Engineer: What is the target, and where does the binder sit on it?

Analyst: It is an RlpA-like double-psi beta-barrel domain-containing protein from Tieghemiomyces parasiticus, possibly just one domain of it. The site combines a short strand, the loop that follows it, and neighbouring loops rich in aspartate.

Engineer: The target sequence is: MTSILTPPIVAATKTVPAFRQEDHVMVGSCNIRCEPGSLWISLGSAEMQNPPNPNSNPKCGKLATVTFDGGPPLNLTITDTCDDCGHNGYAVAVSGAAAKALGPKFMALDRPDITYSINS

The starting design, a 92-residue minibinder, is: MKKRKVRIFRSNDGLILLSHRRGKKIYVYNVEEDILHSIDFNTDNPEEEIEKILSKLGYSLEGEYEVEMEPNEEEYPPDQAYRLFKEAKKLL

Backbone model:
């Protein structure tokens, strides 16, 4: 019997500190225009591992699933690279709208930890 | 107060782009449209690369300013760049 299930490759989850971005129009390393109120995430440089043209990163436009404090998951579009954000290149930033969606406890903390995984 | 460098690029039509380097990343601000671009370069010479790109788009390097700002080390780096450009805009 051939298992039709190779063991699933579970996307690695990471718990890292998260910045919140103030709302303004931004075009990040993925060359995706981010309007105020949109739901996006900027991943650390160690996670992104940008090719020579960062616009070509296969993670661009994909979703990352974020949770905070055991709460419900939130899907954020990967649009940018968080250079110099710390945590050995794994700290992230979330859009202002994403921060509000994560809730008032998240908003009350300076640089709260979130848990993320990247959707395939 | 810290001094941060901002470069000014101007087109023949008078349009203005401001740029600021942070490591291998260049932030570019479109003054007229109020758009912040974050451009990653995989090189040790990102200022040379962005200058080549902007020149091909018709922008010439006009000058370089040092802008003094209160640092906020906890602020997300693109937000720091955005505030820097808003201060630099006042000098135009």
């Amino acid at each position: 019997m051939t298992s039709i299930l190779t063991p699933p490759i579970v996307a690695a989850t990471k718990t890292v500190p998260a910045f919140r971005q103030e709302d303004h129009v931004m075009v990040g390393s993925c060359n995706i225009r981010c309007e105020p109120g949109s739901l996006w995430i900027s991943l650390g440089s160690a996670e992104m591992q940008n090719p020579p043209n960062p616009n070509s990163n296969p993670k661009c436009g994909k979703l990352a699933t974020v949770t905070f404090d055991g709460g419900p998951p939130l899907n954020l579009t990967i649009t940018d690279t968080c250079d110099d954000c710390g945590h050995n290149g794994y700290a992230v930033a979330v859009s202002g709208a994403a921060a509000k969606a994560l809730g008032p406890k998240f908003m009350a903390l300076d640089r709260p930890d979130i848990t993320y995984s990247i959707n395939s | 107060m810290k001094k941060r460098k901002v470069r000014i690029f101007r087109s023949n039509d008078g349009l203005i782009l401001l740029s600021h380097r942070r490591g291998k990343k260049i932030y570019v601000y479109n003054v007229e449209e109020d758009i912040l671009h974050s451009i990653d370069f995989n090189t040790d010479n990102p200022e040379e690369e962005i200058e080549k790109i902007l020149s091909k788009l018709g922008y010439s390097l006009e000058g370089e300013y040092e802008v003094e700002m209160e640092p906020n080390e906890e602020e997300y780096p693109p937000d720091q760049a955005y505030r820097l450009f808003k201060e630099a805009k006042k000098l135009l």

How do they meet?

Analyst: The binder's fourth strand pairs with the target's backbone at Val25 and Val27. Its second and third strands face the target's Asp80, Asp83 and Asp84, while a loop and its second helix lie along the target's Phe19 to His24. Every structure and outcome here is computed, from predicted complexes assessed at their interface, and none is measured.

Engineer: What does His37Tyr/Ser38Ala do in the binder's fourth strand?

Analyst: Predicted binding is about the same. Tyr37 rests against the target's Val27 as histidine does, and Ala38 keeps the backbone hydrogen bond to that valine, which needs no serine hydroxyl. Elsewhere, the binder's Leu36 loses contact with the target's Met26, and its Tyr76 loses a hydrogen bond to the target's Ser42. The start remains the running best.

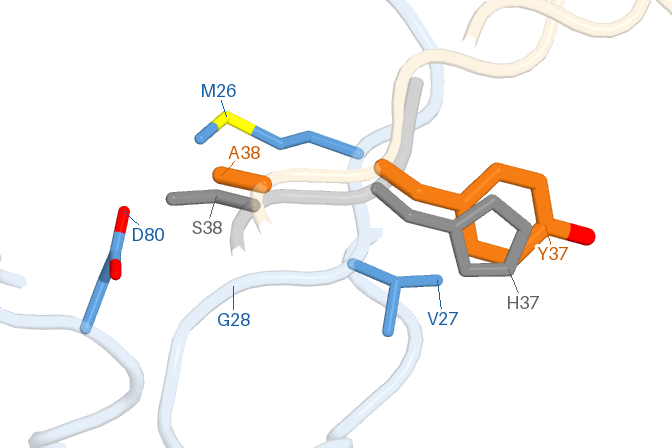
His37Tyr/Ser38Ala beside the target's Met26, Val27, Gly28 and Asp80, with old side chains gray, new ones orange and target residues blue. The close-ups each come from a single predicted structure, whose polar contacts are dashed; the text counts only contacts that most of the models share.

Engineer: And Arg22Met, in the second strand?

Analyst: Computed binding holds level, and the mutation is not kept. Arginine forms a salt bridge with the target's Asp84, whereas neutral methionine finds no lasting partner. That bridge apparently contributes little.

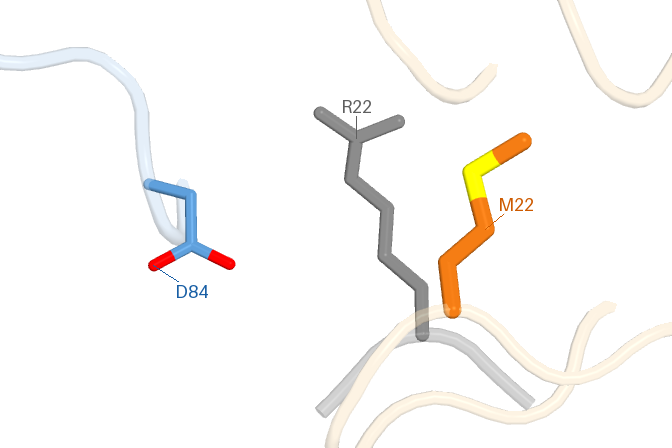
Arg22Met near the target's Asp84.

Engineer: How does Asp79Gln fare in the second helix?

Analyst: It underperforms in silico and is dropped. Asp79 lies against the target's Gln21 and Glu22, hydrogen bonding to the Glu22 backbone and to His24. Glutamine would remove the like-charge pairing with Glu22, yet the mutant cannot be placed reliably on the target. The short carboxylate's hydrogen bonds may be worth more than the repulsion costs.

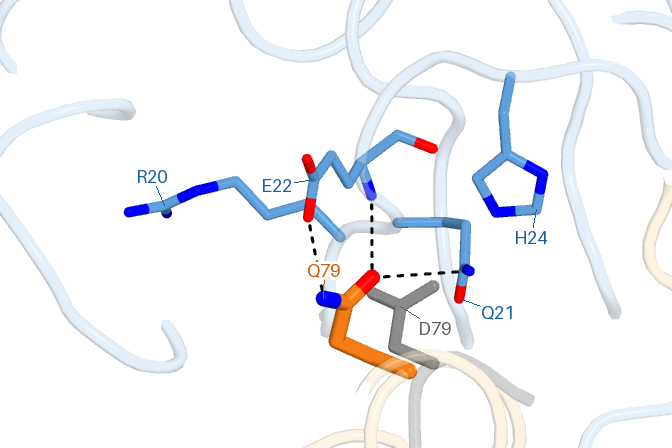
Asp79Gln with the target's Arg20, Gln21, Glu22 and His24.

Engineer: What about Ser38Asp?

Analyst: Predicted binding is weaker, so the running best stands. Serine sits in the strand pairing with the target's Val27, but with aspartate the docking becomes uncertain. Since alanine is tolerated here, a plausible cause is the added negative charge near the target's Asp80.

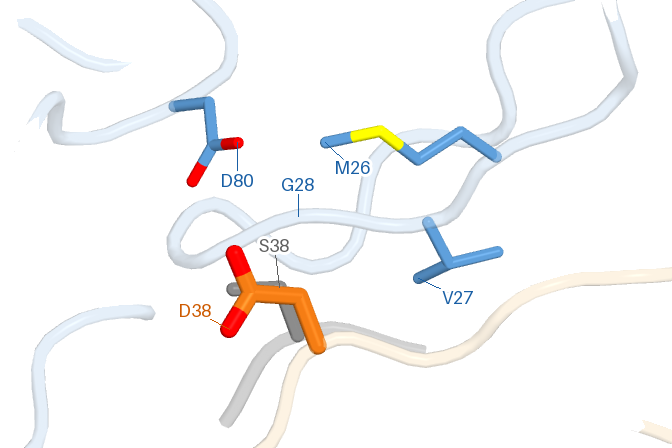
Ser38Asp beside the target's Met26, Val27, Gly28 and Asp80.

Engineer: What happens with Asn72Asp, in the loop before the second helix?

Analyst: It performs on a par with the start in silico and is left behind. Neither side chain makes a sustained contact with the target, which may be why this added charge is tolerated.

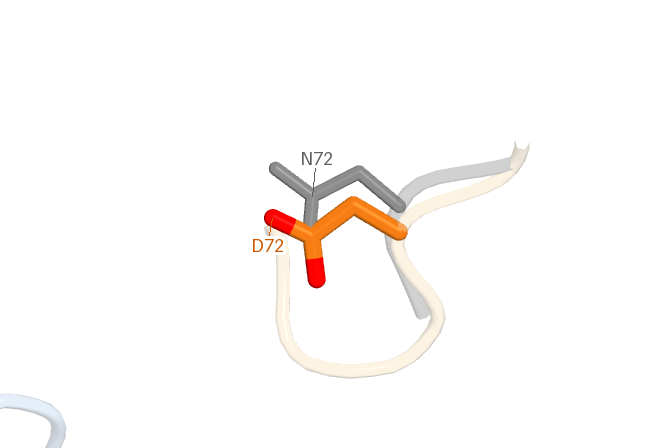
Asn72Asp, with no target residue close enough to draw.

Engineer: And Tyr76Glu, further along that loop?

Analyst: Computed binding goes down sharply, and the mutation is discarded. Tyrosine lies against the target's Phe19, Gln21, Cys82, Cys85 and Ala93 and hydrogen bonds to its Ser42. The glutamate mutant has no dependable predicted placement. A carboxylate is costly to strip of water, so it probably suits this largely nonpolar patch poorly.

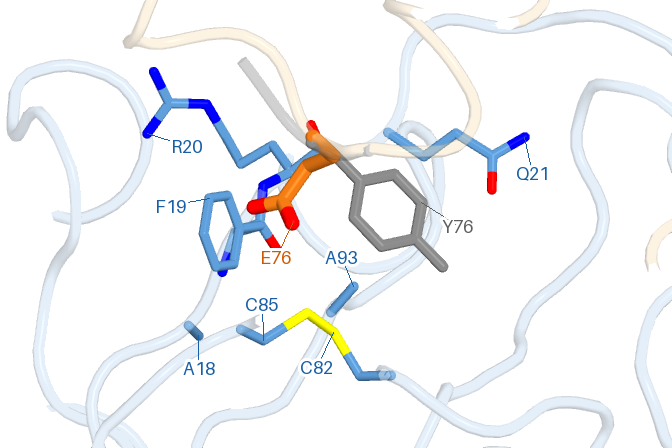
Tyr76Glu laid onto the earlier design's pose, with target residues including Phe19, Gln21, Cys82, Cys85 and Ala93.

Engineer: What does Ser55Arg do in the first helix?

Analyst: Predicted binding hardly moves, so the start stays in place. Neither serine nor arginine engages the target consistently. Extra positive charge seems to offer little without an acidic partner.

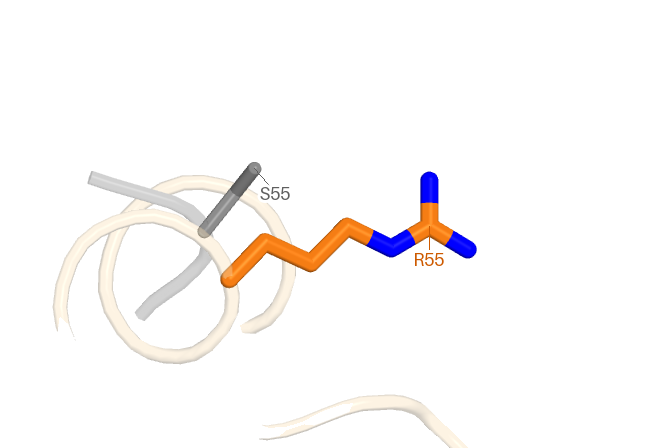
Ser55Arg, with no target residue near enough to be shown.

Engineer: How about Lys25Arg, in the third strand?

Analyst: It outperforms the start by a wide margin in silico and becomes the running best. Lysine forms salt bridges with the target's Asp80 and Asp83. Arginine keeps the Asp80 bridge, the hydrogen bond to the target's Thr81 backbone and the packing against Asp83, but loses the bridge to Asp83. The contacts alone don't explain the gain, though the broad, flat guanidinium group may fit this acidic spot better.

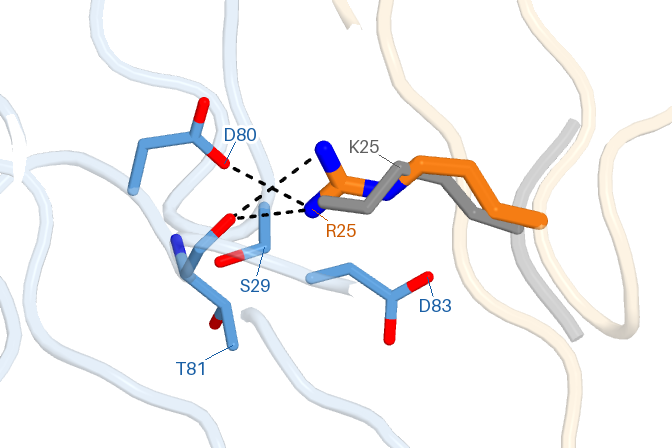
Lys25Arg among the target's Ser29, Asp80, Thr81 and Asp83.

Engineer: What comes of adding Ser38Ala/Glu74Arg?

Analyst: Computed binding goes up, and both mutations join Arg25 in the running best. Ala38 gives up a hydrogen bond that serine makes to the target's Asp80 in the Arg25 design, but preserves the strand pairing. In the binder's loop, Glu74 sits near the like-charged target Asp110, and arginine turns that into a salt bridge. It keeps the backbone hydrogen bond to the target's Arg111, although their positive charges are now close. The binder's Asp79 also regains its bond to the target's His24. Charge reversal is a plausible contributor, but neither mutation is tested alone.

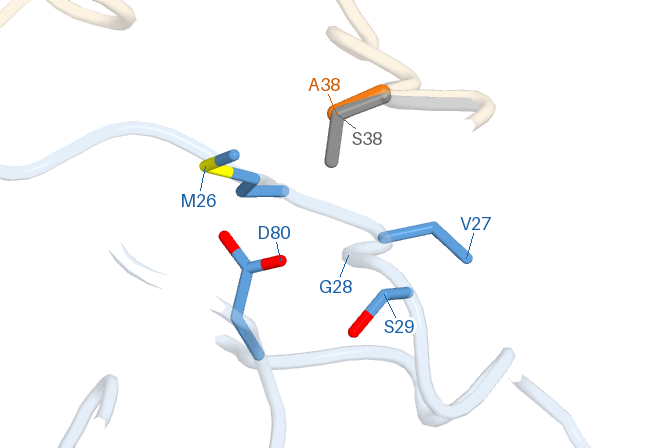
Ser38Ala with the target's Met26, Val27, Gly28, Ser29 and Asp80.

Engineer: And Tyr76Ser?

Analyst: Predicted binding is stronger, and serine is carried forward. It gives up the ring's contacts with the target's Cys82, Cys85 and Ala93, but still touches Phe19 and now hydrogen bonds to Gln21. The binder's Pro78 settles against that glutamine too, while its Arg74 leaves the target's Arg111 and lies against Asp110. A small, neutral residue may let the loop seat better. It also suggests that glutamate's problem here is more than the missing ring.

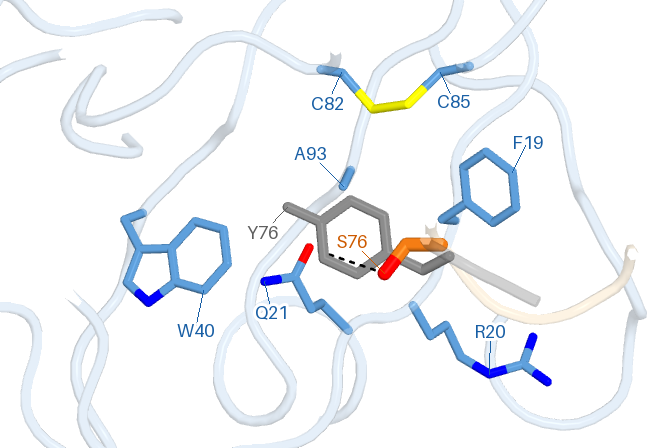
Tyr76Ser with target residues including Phe19, Gln21, Trp40, Cys82 and Cys85.

Engineer: What does Glu75Asp do next door?

Analyst: Computed binding is essentially unchanged, and the mutation is not adopted. Either acid only grazes the target's Phe19, so shortening it probably disturbs little. A salt bridge appears between the binder's Arg83 and the target's Glu22, without evident benefit.

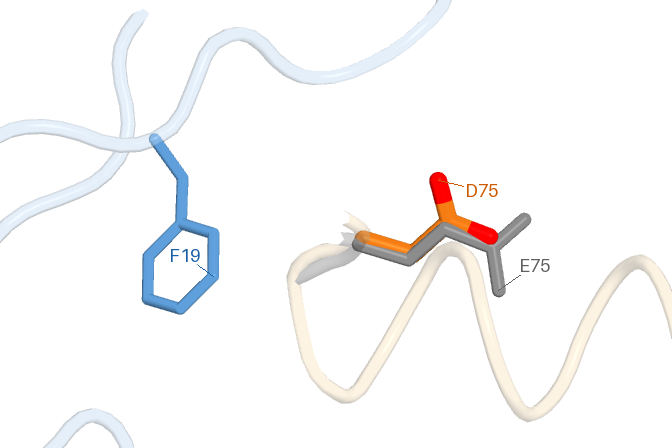
Glu75Asp near the target's Phe19.

Engineer: How does Pro78Thr fare in the second helix?

Analyst: It matches the running best in silico without replacing it. Threonine nestles against the target's Gln21 and Met26 just as proline does, and the binder's Pro77 picks up contact with the target's Asp84. A compact side chain seems sufficient, with or without the ring.

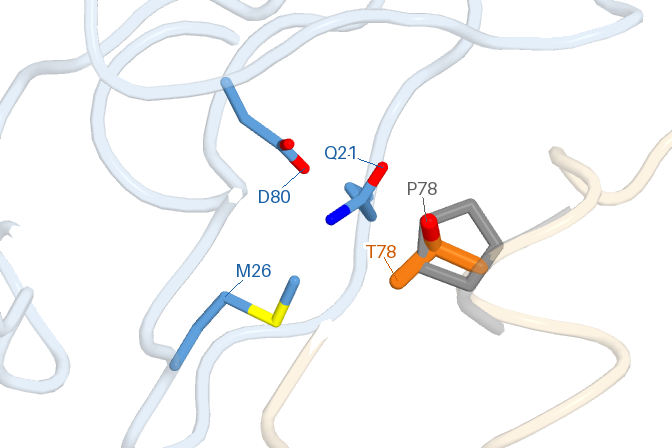
Pro78Thr beside the target's Gln21, Met26 and Asp80.

Engineer: What about Leu36Trp, in the fourth strand?

Analyst: Predicted binding is much weaker, so leucine stays. Leu36 fits against the target's His24 and Met26 while its backbone hydrogen bonds to Val25 and Val27. Tryptophan keeps the Met26 and Val27 interactions but loses those with His24 and Val25. The bulky indole probably pries open one end of the strand pairing.

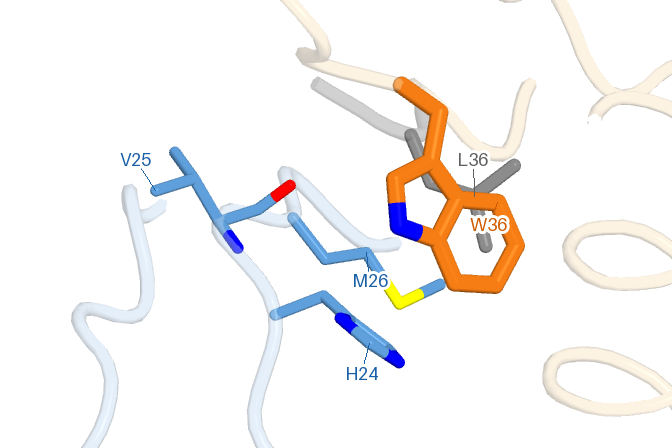
Leu36Trp against the target's His24, Val25 and Met26.

Engineer: And Arg22Tyr/Asp40Trp?

Analyst: The pair underperforms badly in silico and is set aside. Tyr22 trades the salt bridge with the target's Asp84 for simple packing. At the binder's fourth strand, Trp40 removes a negative charge near the target's Asp80 and reaches its Asn50 and Pro54. Meanwhile, the binder's Arg25 loses its packing against the target's Asp83, and its Pro77 comes off the target's Phe19. The added bulk may shift the binder, though the loss cannot be assigned to either mutation.

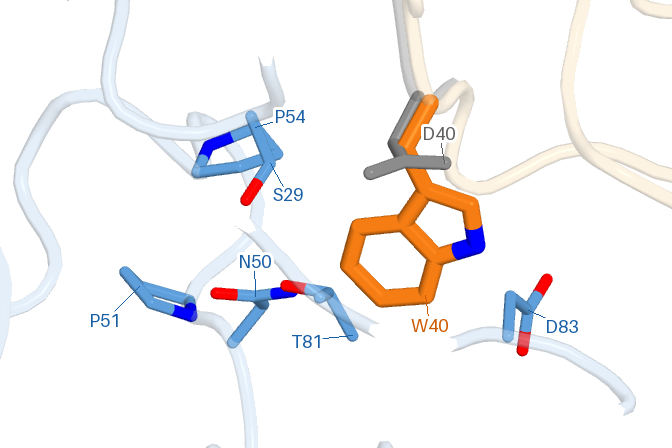
Asp40Trp with target residues including Asn50, Pro54, Thr81 and Asp83.

Engineer: What happens with Tyr82Glu, in the second helix?

Analyst: Computed binding stays about where it is, as does the running best. Tyrosine leans on the target's His24, which glutamate only brushes, and the binder's Ser76 gains packing against the target's Gln21. The aromatic contact looks dispensable.

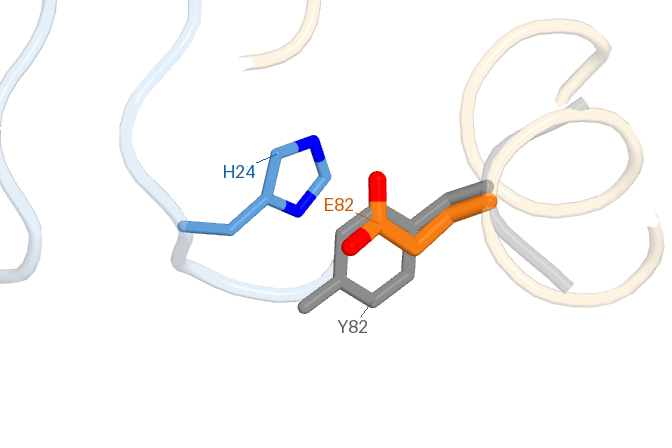
Tyr82Glu beside the target's His24.

Engineer: And Tyr82Thr?

Analyst: There is no clear change in predicted binding, and tyrosine is retained. Threonine has no regular contact with the target's His24 or any other residue, which supports the idea that this position bears little load.

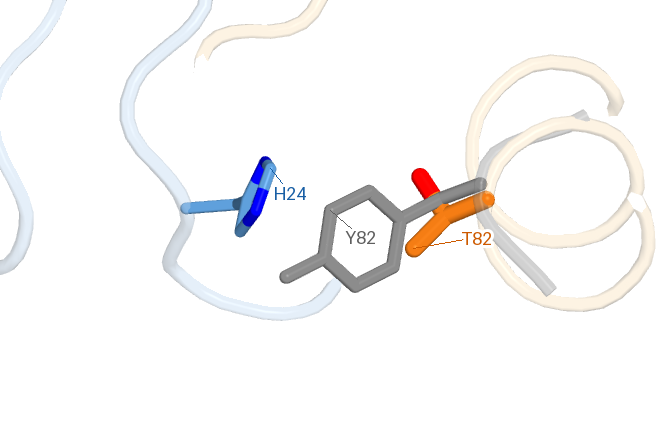
Tyr82Thr near the target's His24.

Engineer: What does Arg74Lys do?

Analyst: The mutant comes out about even in silico, so arginine remains. Lysine still lies against the target's Asp110 but lacks the salt bridge. That particular bridge therefore seems inessential, and having a positive rather than negative residue nearby may be enough.

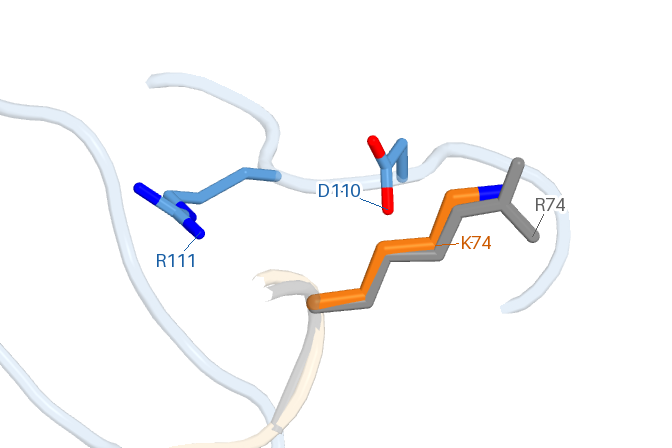
Arg74Lys with the target's Asp110 and Arg111.

Engineer: How about Asp40Gln/Ser76Asp?

Analyst: Computed binding goes down steeply, and neither mutation is kept. Gln40 removes the like-charge pairing with the target's Asp80, touches its Pro54 and hydrogen bonds to its Asp83, all of which looks favorable. Asp76 lies against the target's Phe19 and Gln21 but loses serine's hydrogen bond, and the binder's Pro77 slips off Phe19. Given the glutamate result, an acid at position 76 is a reasonable suspect, but the two mutations are not separated.

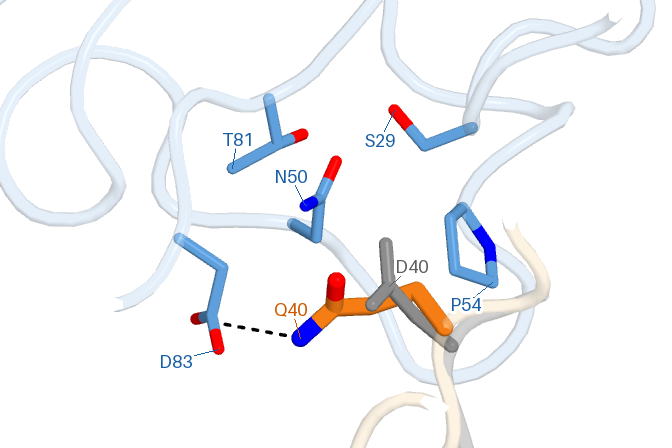
Asp40Gln with the target's Ser29, Asn50, Pro54, Thr81 and Asp83.

Engineer: And Asp79Leu?

Analyst: Predicted binding is far weaker, so aspartate stays. Leucine still touches the target's Glu22, but cannot hydrogen bond to its backbone and loses contact with Gln21. The binder's Pro77 also leaves the target's Phe19, and a new salt bridge from the binder's Arg83 to the target's Glu22 does not compensate. As with glutamine, removing the repulsion seems not to repay the loss of aspartate's short, polar fit.

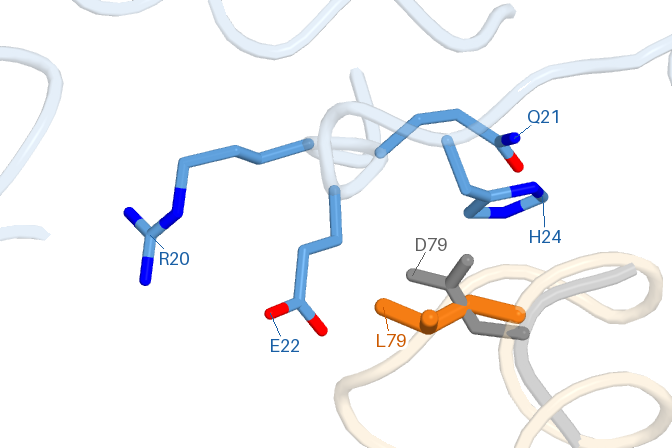
Asp79Leu with the target's Arg20, Gln21, Glu22 and His24.

Engineer: Which design is best overall?

Analyst: The one carrying Lys25Arg/Ser38Ala/Glu74Arg/Tyr76Ser. Its predicted binding is much stronger than the start's, and its interface is modelled with confidence.

Its sequence is: MKKRKVRIFRSNDGLILLSHRRGKRIYVYNVEEDILHAIDFNTDNPEEEIEKILSKLGYSLEGEYEVEMEPNERESPPDQAYRLFKEAKKLL

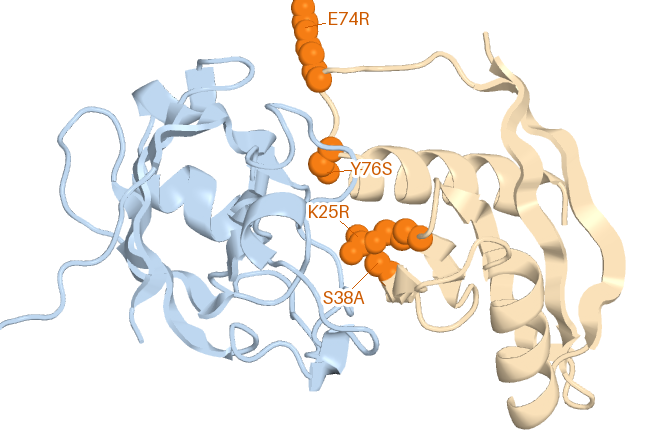
The whole final complex, with the target pale blue, the binder pale orange and side chains that differ from the start as orange spheres.

Engineer: So what does this target want from a binder?

Analyst: The predictions favor a strand paired with the target's Val25 and Val27, with leucine at binder position 36 and a small, neutral residue at 38. They favor arginine at binder position 25, facing the target's Asp80, Thr81 and Asp83. Along the target's Phe19 to Glu22, they favor a small hydrogen-bonding serine at binder position 76, a compact residue at 78 and aspartate at 79. A positive residue at binder position 74 appears to suit the target's Asp110, though that evidence comes with a second mutation.

Binder positions 55, 72, 75 and 82 tolerate the substitutions tried, as 22 does methionine. Position 40 is unresolved, since it changes only in pairs that underperform in silico. The predictions argue against tryptophan at binder position 36, acids at 38 or 76, and replacing the binder's Asp79 merely because it sits near a like charge.